Mutating a minibinder against a Bacteroidota NAD(+) kinase

The target was NAD(+) kinase from Bacteroidota.

Target sequence: MAVKALAQRTYVEDRRTLIHVDANISLFGEVPYALNEFTLLKRDVNSMIKIHTYLNGEFLNTYWADGLIVAPDSQSFVITPVAPHNLNVRPIVVPDDNVISFEIESRGDQVICSLDARREIVHKDVQLAIRKEQFTVNLLRLSENNFLQTLHNKLTWGLDKRN

Starting binder: MVEEITKEELKELIEKYKDRILKVTDNPAVLKSSDPESERIPLLVVKMRDDDGGLIIVRQMPDGTIKAIRAQ

A model of the two together, with the target as the first chain:
Amino acid sequence: MAVKALAQRTYVEDRRTLIHVDANISLFGEVPYALNEFTLLKRDVNSMIKIHTYLNGEFLNTYWADGLIVAPDSQSFVITPVAPHNLNVRPIVVPDDNVISFEIESRGDQVICSLDARREIVHKDVQLAIRKEQFTVNLLRLSENNFLQTLHNKLTWGLDKRN
Amino acid sequence: MVEEITKEELKELIEKYKDRILKVTDNPAVLKSSDPESERIPLLVVKMRDDDGGLIIVRQMPDGTIKAIRAQ
């Protein structure tokens, strides 16, 4: 099915923007980018953190919360607090051509950074900047007709890979 | 790239990219404010474009700390 679709050019491209993390330390090795999200989380179970957030160097907001999520969506970044102290705090949507940076206040010395599923423990004084990556990822998907057939086959046959 | 820079390095960056400065925000009043929240307001923000079209943001805080962000 997939090989035949490629030969017949019955596929669609799904172009995805990536989020990139810059830091003053080596972070996430050779893959400092992600499809889904960057997350900053407290490490100390008993206390929240304060995250002073800047947009292109200008002060945006201080989040008092367990953490903060930055996710790409429709040429935007959505900035979402994790379990914020004040329930009136709402997500903020900004254009994805902005650079987002942080200053962290934490009772504990360490915080957790994650980039999609990759997780690193860093000192709270880490300097981070979040931006749109310069490149995109093109996903090749079968045409809608072929996609539904492929998914159907996987749901009836492929769920039992032991066959 | 994110790094702390010196005042001399800031002057060098501004001189190098002076023809490509996109925005300057200057807030000298933060030095005179007794409001604790003013320590979070940058004294100076300079947004510049480098030779490759990338973005350089420099942020100077009231305590004198200067950070440079290079977004390629």
């Amino acid at each position: 099915m997939a090989v035949k679709a490629l030969a017949q050019r019955t596929y669609v491209e799904d172009r995805r923007t990536l989020i990139h993390v810059d830091a003053n330390i080596s972070l996430f090795g050779e893959v400092p980018y992600a499809l889904n999200e960057f997350t900053l989380l407290k490490r100390d179970v008993n206390s929240m953190i304060k995250i002073h957030t800047y947009l292109n160097g200008e002060f945006l907001n201080t989040y008092w919360a367990d953490g903060l999520i930055v996710a790409p969506d429709s040429q935007s970044f959505v900035i979402t607090p994790v379990a914020p102290h004040n329930l009136n705090v709402r997500p903020i949507v900004v254009p994805d051509d902005n650079v987002i940076s942080f200053e962290i206040e934490s009772r504990g010395d360490q915080v957790i950074c994650s980039l999609d599923a990759r997780r690193e423990i860093v000192h709270k004084d880490v300097q981070l900047a979040i931006r749109k990556e310069q490149f995109t990822v093109n996903l090749l998907r079968l045409s809608e007709n072929n996609f539904l057939q492929t998914l159907h086959n996987k749901l009836t046959w492929g769920l039992d890979k032991r066959n | 790239m994110v790094e702390e820079i010196t005042k001399e390095e800031l002057k060098e960056l501004i001189e190098k990219y002076k023809d490509r400065i996109l925005k300057v925000t200057d807030n000298p009043a933060v030095l005179k404010s007794s409001d604790p929240e003013s320590e979070r307001i940058p004294l100076l923000v300079v947004k510049m474009r480098d030779d490759d079209g990338g973005l350089i943001i420099v942020r100077q805080m009231p305590d004198g700390t200067i950070k440079a962000i290079r977004a390629q």

Every structure and every statement about binding here comes from prediction, and nothing was measured.

The first variant combined T25Y, R40L and I57N. In the binder, Thr25 on strand 2 hydrogen-bonded to target Glu58, and Ile57 on strand 4 lay against target Asn56 and Val99. The binder's helical Arg40 rested on target His52 and Phe59, with a backbone hydrogen bond to Tyr54. Predicted binding was far weaker, and the starting sequence remained the working design. No reliable pose emerged, so the responsible mutation could not be identified.

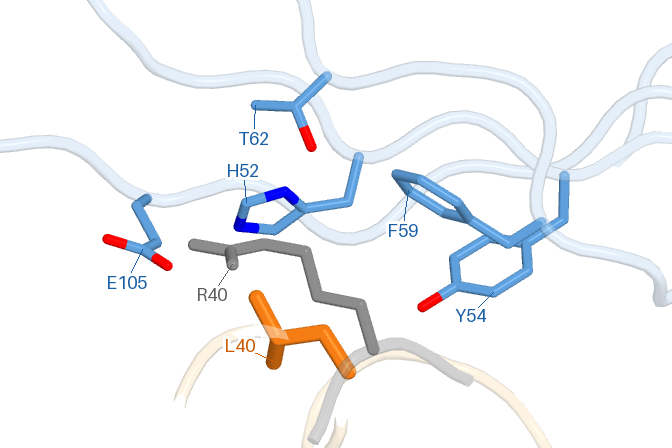
R40L overlaid on the earlier pose near target His52, Tyr54 and Phe59, with the old side chain gray, the new one orange and target residues blue. The close-ups each come from a single predicted structure, whose polar contacts are dashed; only those that persist from model to model count as bonds in the text.

I41K changed a binder loop residue that leaned on target Phe59. The variant ranked higher and became the working design. Lysine kept that contact, perhaps because its long hydrocarbon stem can cover a ring while its charged tip stays in water, though the contacts alone did not explain the gain.

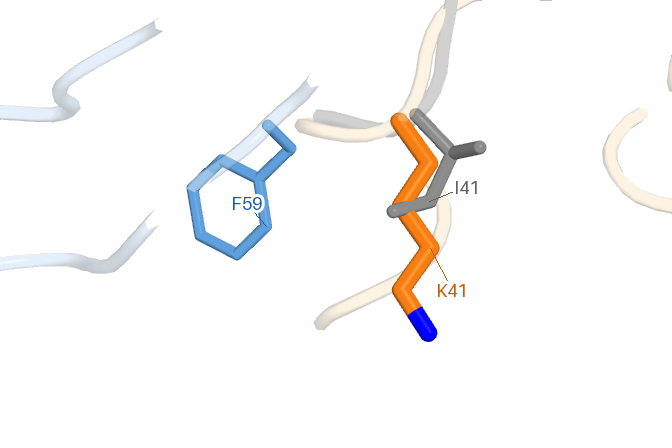
I41K beside target Phe59.

Next came E37A, R40V and K41N. The binder's helical Glu37 grazed target Thr62, and Lys41 lay on target Phe59. Binder Arg40 by now also hydrogen-bonded to target His52 and formed a salt bridge with Glu105. The result was a predicted loss, and the variant was dropped. The binder shifted, putting its Val40 against target Asn56 and Val99 and parting its Met61 from target Tyr54. The shorter side chains may have failed to anchor the original pose.

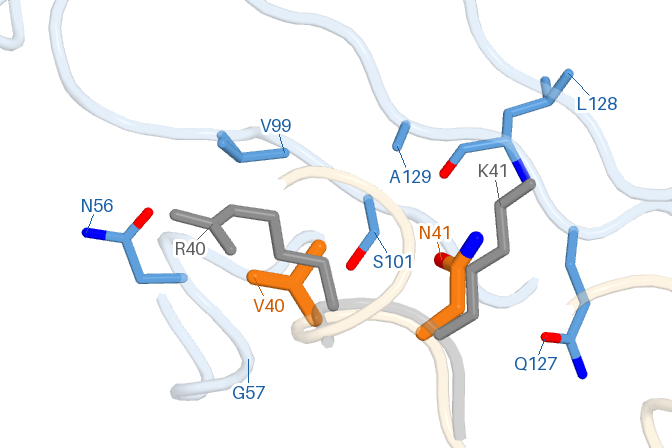
R40V and K41N near target Asn56, Val99 and Gln127, with the old binder overlaid on the new pose.

V2I, K47I and R59E altered three binder strands. Val2 nestled against target Asp22, Ala23, Gln127 and Ala129, while Lys47 brushed target Asn56. Arg59 lay along target Tyr54 and Gly57 and paired with Glu103. This variant ranked far lower and was discarded. It had no dependable pose. Placing a glutamate opposite target Glu103 was a plausible cause, although it was not tested alone.

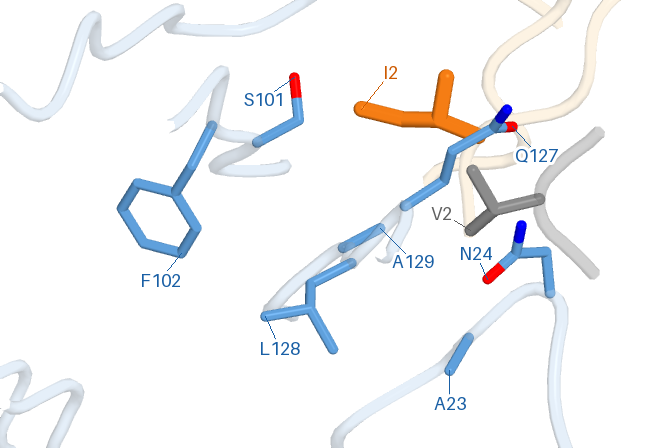
V2I overlaid on the earlier pose near target Ala23, Gln127 and Ala129.

Another variant carried V2Q, T25R and K67N. Besides Val2 and Thr25, it replaced the binder's Lys67 on strand 5, which formed a salt bridge with target Glu103 and touched Gln127. It was expected to be a much weaker binder and was set aside. The prediction gave no trustworthy pose, but the loss of a charge pair and of a compact nonpolar contact could both have contributed.

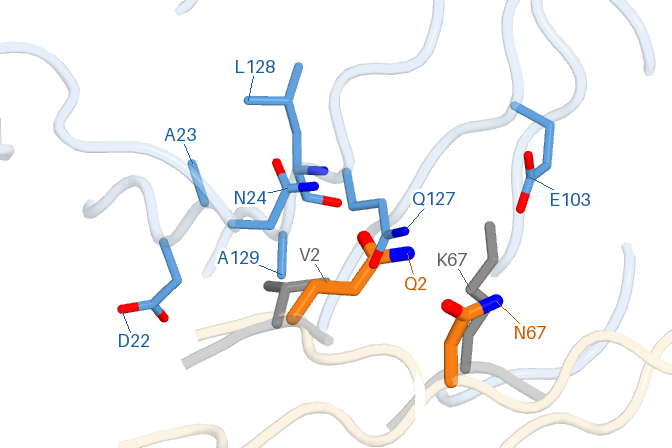
V2Q and K67N overlaid on the earlier pose near target Asp22, Glu103 and Gln127.

R40N, P42V and I57M were tried together. Binder Arg40 reached target His52, Phe59 and Glu105, the loop residue Pro42 sat against target Tyr54, and Ile57 met target Asn56 and Val99. A large predicted loss ruled the variant out. Its placement was uncertain; removing the proline may have loosened the loop, among other possibilities.

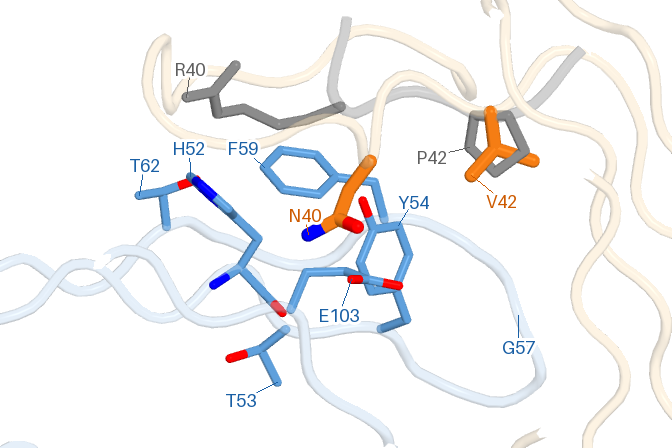
R40N and P42V overlaid on the earlier pose near target His52, Tyr54 and Phe59.

M1T and E4M, both on binder strand 1, were combined with T25Y. Met1 grazed target Asp22, Glu4 had no lasting partner, and Thr25 hydrogen-bonded to target Glu58. The variant ranked lower and was not kept. Binder Met4 gained contact with target Gln127, and binder Lys23 paired with target Glu58, but Tyr25 touched that glutamate without a hydrogen bond. These contacts gave no clear explanation for the decline.

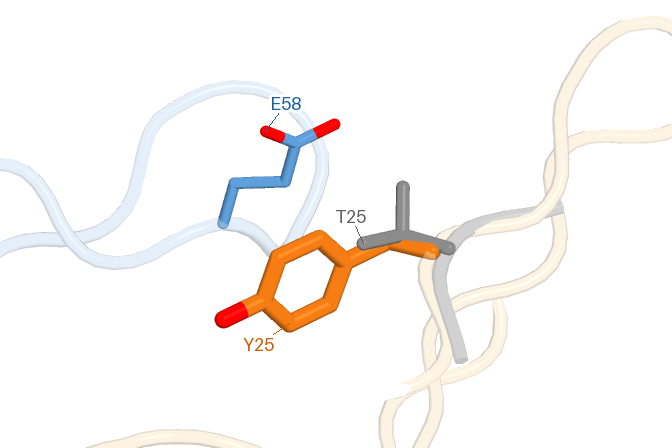
T25Y beside target Glu58.

The next mutations were E4T, K47Q and K67R. Binder Glu4 made no steady contact, Lys47 on strand 3 skimmed target Asn56, and Lys67 paired with target Glu103. Predicted binding was stronger, and all three entered the working design. Gln47 hydrogen-bonded to the backbone of target Asn56, while Arg67 kept the salt bridge and hydrogen-bonded to target Gln127. Thr4 had no steady partner, and binder Ile69 lost contact with target Val99. The added hydrogen bonds probably helped, though no mutation was isolated.

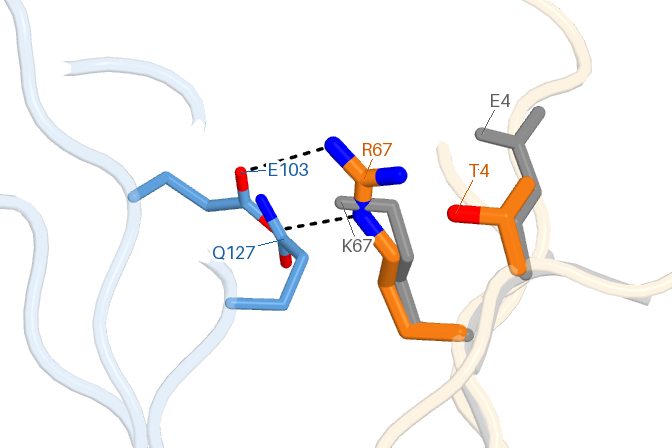
K67R and E4T with target Glu103 and Gln127.

V2Q, Q47T and I57L followed. Binder Val2 had been lodged by target Asp22 and Ala23, while Gln47 and Ile57 both met target Asn56. The variant fell far down the ranking and was rejected. No convincing pose was found. Threonine may have been too short to replace glutamine's hydrogen bond, but either of the other mutations could also have been responsible.

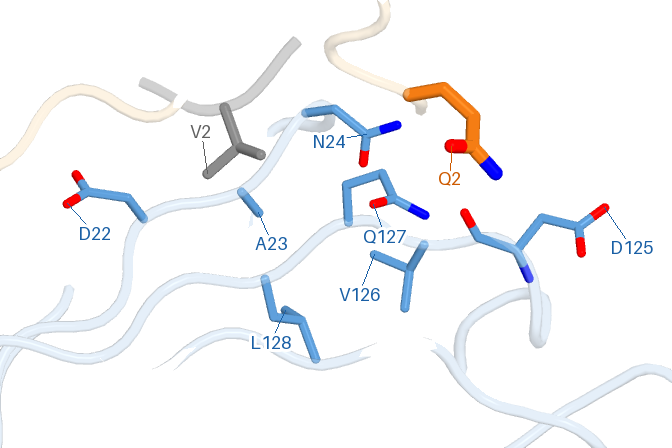
V2Q overlaid on the earlier pose near target Asp22, Ala23 and Gln127.

R40N was then tested alone, replacing the binder arginine that spanned target His52, Tyr54, Phe59 and Glu105. Predicted binding was weaker, so arginine stayed. Asparagine preserved the hydrogen bonds to target His52 and Tyr54 but lost the Phe59 contact and the salt bridge. The binder's Glu39 also ended up near target Glu105, suggesting that repulsion had replaced attraction.

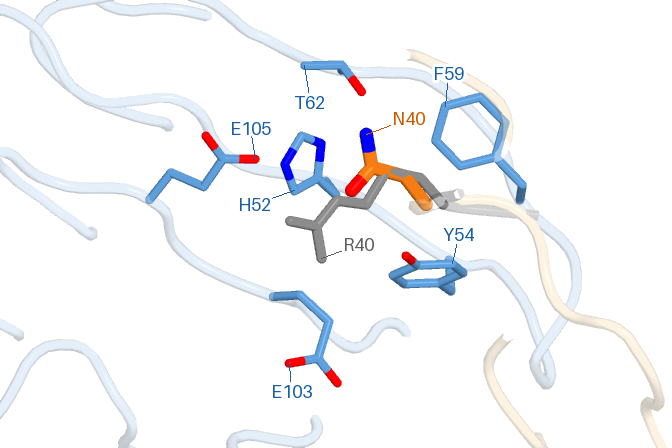
R40N with target His52, Tyr54, Phe59 and Glu105.

K23Y replaced a lysine on binder strand 2 that only lightly touched target Glu58. The variant was expected to be a far weaker binder and was dropped. Without a reliable pose the reason remained uncertain, but a flexible positive side chain may suit this acidic neighbor better than a bulky ring.

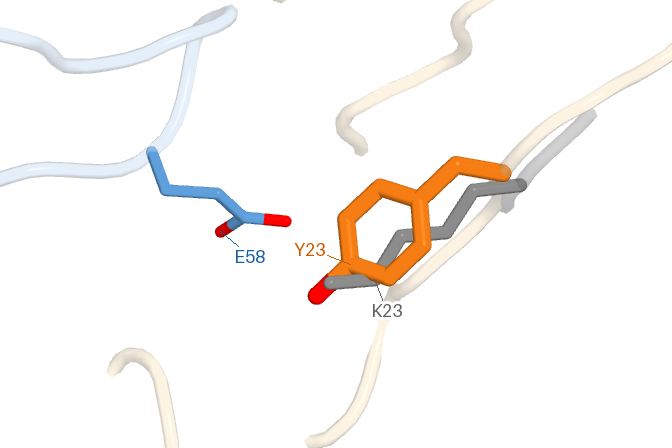
K23Y overlaid on the earlier pose beside target Glu58.

Q47F exchanged the binder glutamine that hydrogen-bonded to the backbone of target Asn56. It ranked much lower, and glutamine was retained. The complex could not be modelled with confidence. Phenylalanine's side chain cannot form that bond, and its ring may also have crowded the target loop.

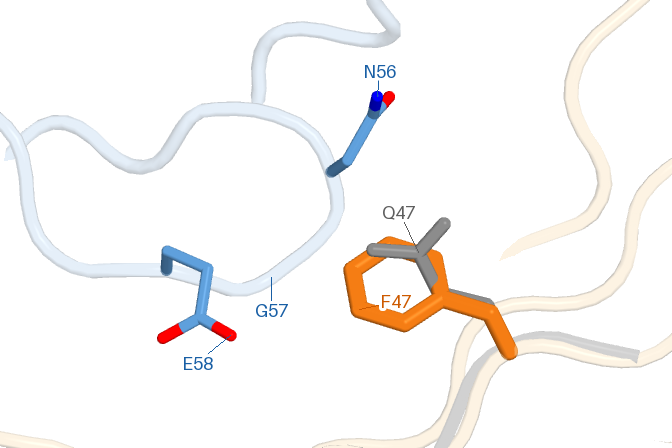
Q47F overlaid on the earlier pose near target Asn56, Gly57 and Glu58.

E3K, E39K, R40N and A71V came as a set. In the binder, Glu3 on strand 1 and the helical Glu39 lacked steady partners, Arg40 paired with target Glu105, and Ala71 on strand 5 grazed target Val99 and Arg131. This was a predicted gain, and the variant became the working design. Lys39 now formed the salt bridge to target Glu105, while Asn40 held target His52 and Tyr54. Val71 settled against target Arg131, and Lys3 brushed target Gln127. Binder Ile69 regained target Val99, though Val2 lost target Ala129. Since R40N alone had been unfavorable, the other mutations apparently compensated, plausibly by restoring a positive charge opposite target Glu105.

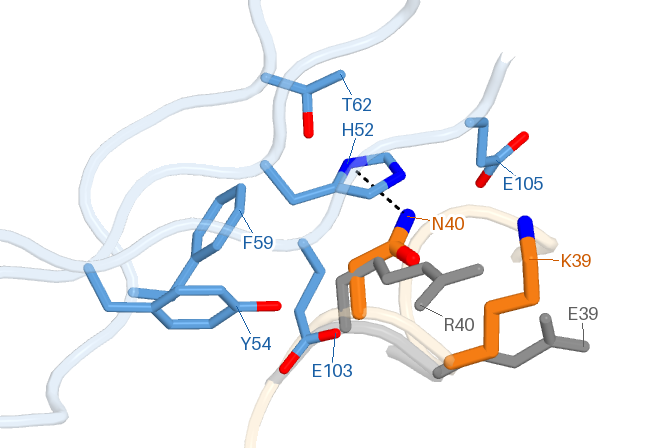
R40N and E39K with target His52, Tyr54 and Glu105.

K11D reversed a charge on binder helix 1, at a position with no regular target contact. The ranking was essentially unchanged, and the mutation was not adopted. Aspartate likewise found no partner, so charge probably mattered little there.

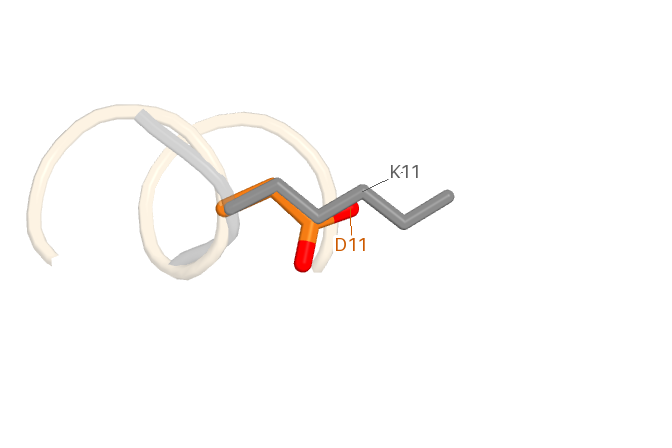
K11D, with no target residue close enough to draw.

K39E, L55Q, R67L and V71A were introduced together. Binder Lys39 and Arg67 paired with target Glu105 and Glu103, respectively, Leu55 on strand 4 grazed target Val99, and Val71 lay against target Arg131. Predicted binding was much weaker, leaving the working design in place. The pose shifted and both salt bridges disappeared. Leu67 still touched target Gln127, but Gln55 and Ala71 made only glancing contacts. Losing the charges that faced the target's glutamates was a likely contributor.

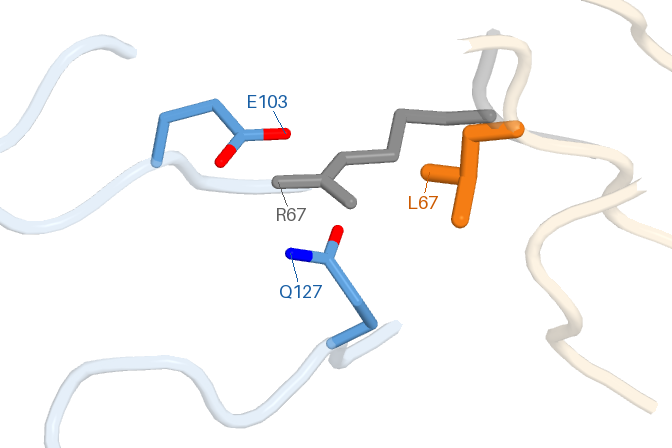
R67L with target Glu103 and Gln127.

K41S shortened the binder loop residue lying on target Phe59. It brought a large predicted loss and was not carried forward. No dependable pose resulted. Serine presumably lacked the hydrocarbon surface that both isoleucine and lysine had offered the ring.

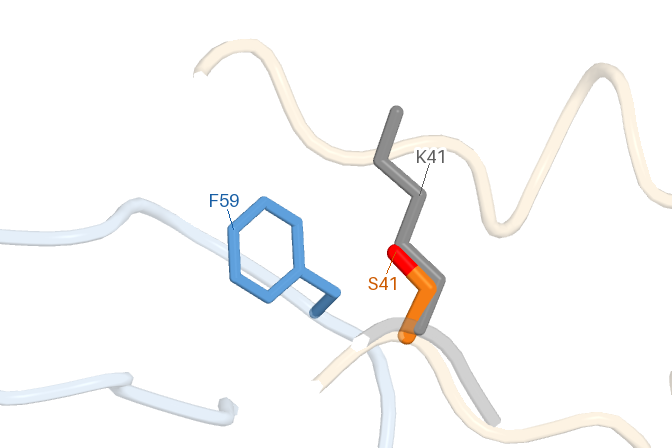
K41S overlaid on the earlier pose beside target Phe59.

T25N replaced the binder threonine that hydrogen-bonded to target Glu58. Predicted binding stayed about the same, and threonine was kept. Asparagine made only faint contact with the glutamate, which suggested that this hydrogen bond was dispensable.

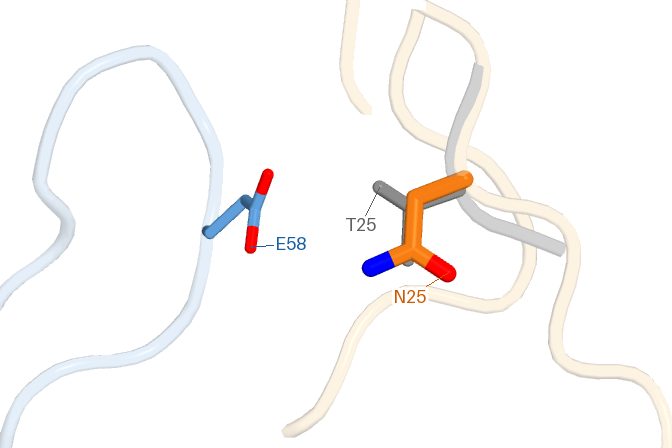
T25N beside target Glu58.

R59M changed the arginine on binder strand 4 that lay along target Tyr54 and Gly57 and paired with Glu103. The variant ranked far lower and was discarded. It yielded no credible pose. Methionine is long but uncharged, so this result, like the variant containing R59E, pointed to a need for positive charge.

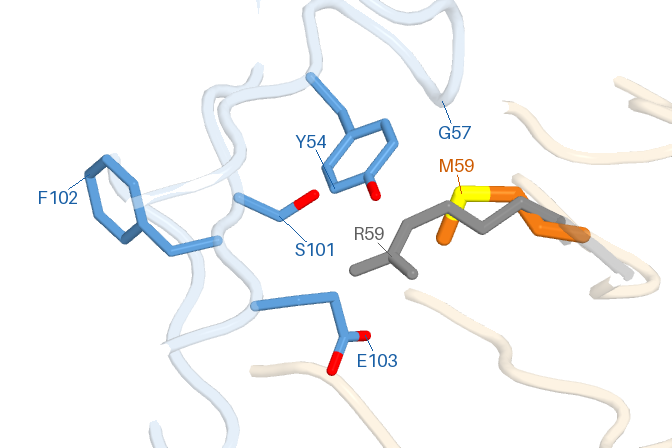
R59M overlaid on the earlier pose near target Tyr54, Gly57 and Glu103.

The best design carried E3K, E4T, E39K, R40N, I41K, K47Q, K67R and A71V. It was expected to be a far stronger binder than the starting sequence, and its interface was modelled with confidence. In this complex, binder Thr4 also hydrogen-bonded to target Gln127, and binder Lys23 paired with target Glu58.

Final binder: MVKTITKEELKELIEKYKDRILKVTDNPAVLKSSDPESKNKPLLVVQMRDDDGGLIIVRQMPDGTIRAIRVQ

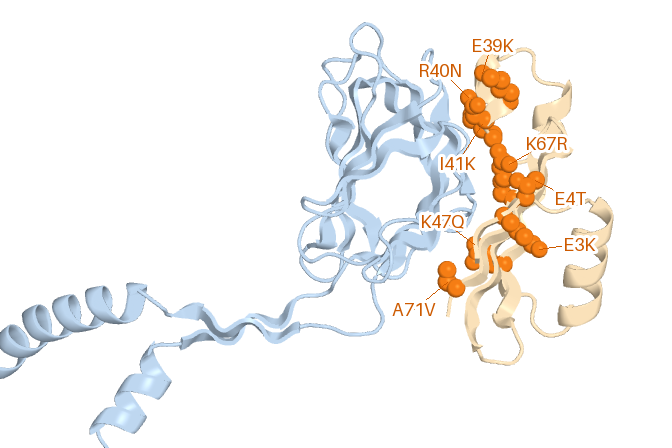
The final complex, with the target pale blue, the binder pale orange and side chains that differ from the start as orange spheres.

The predictions favored a binder that met this target's glutamates with positive charges: Arg59 and Arg67 at target Glu103, Lys39 at target Glu105, and Lys23 at target Glu58. They also favored a long side chain at binder position 41 against target Phe59, and a glutamine at position 47 to reach the backbone of target Asn56. Asparagine at position 40 served target His52 and Tyr54, but was favored only in a combination that supplied a neighboring lysine.

Binder Val2, Pro42, Val45, Ile57, Met61, Ile69 and Val71 provided nonpolar contacts, although their individual importance was not established. The predictions argued against removing the charge at binder position 59, leaving an acidic residue unbalanced near target Glu105, shortening position 41 to serine, or placing aromatic rings at positions 23 and 47.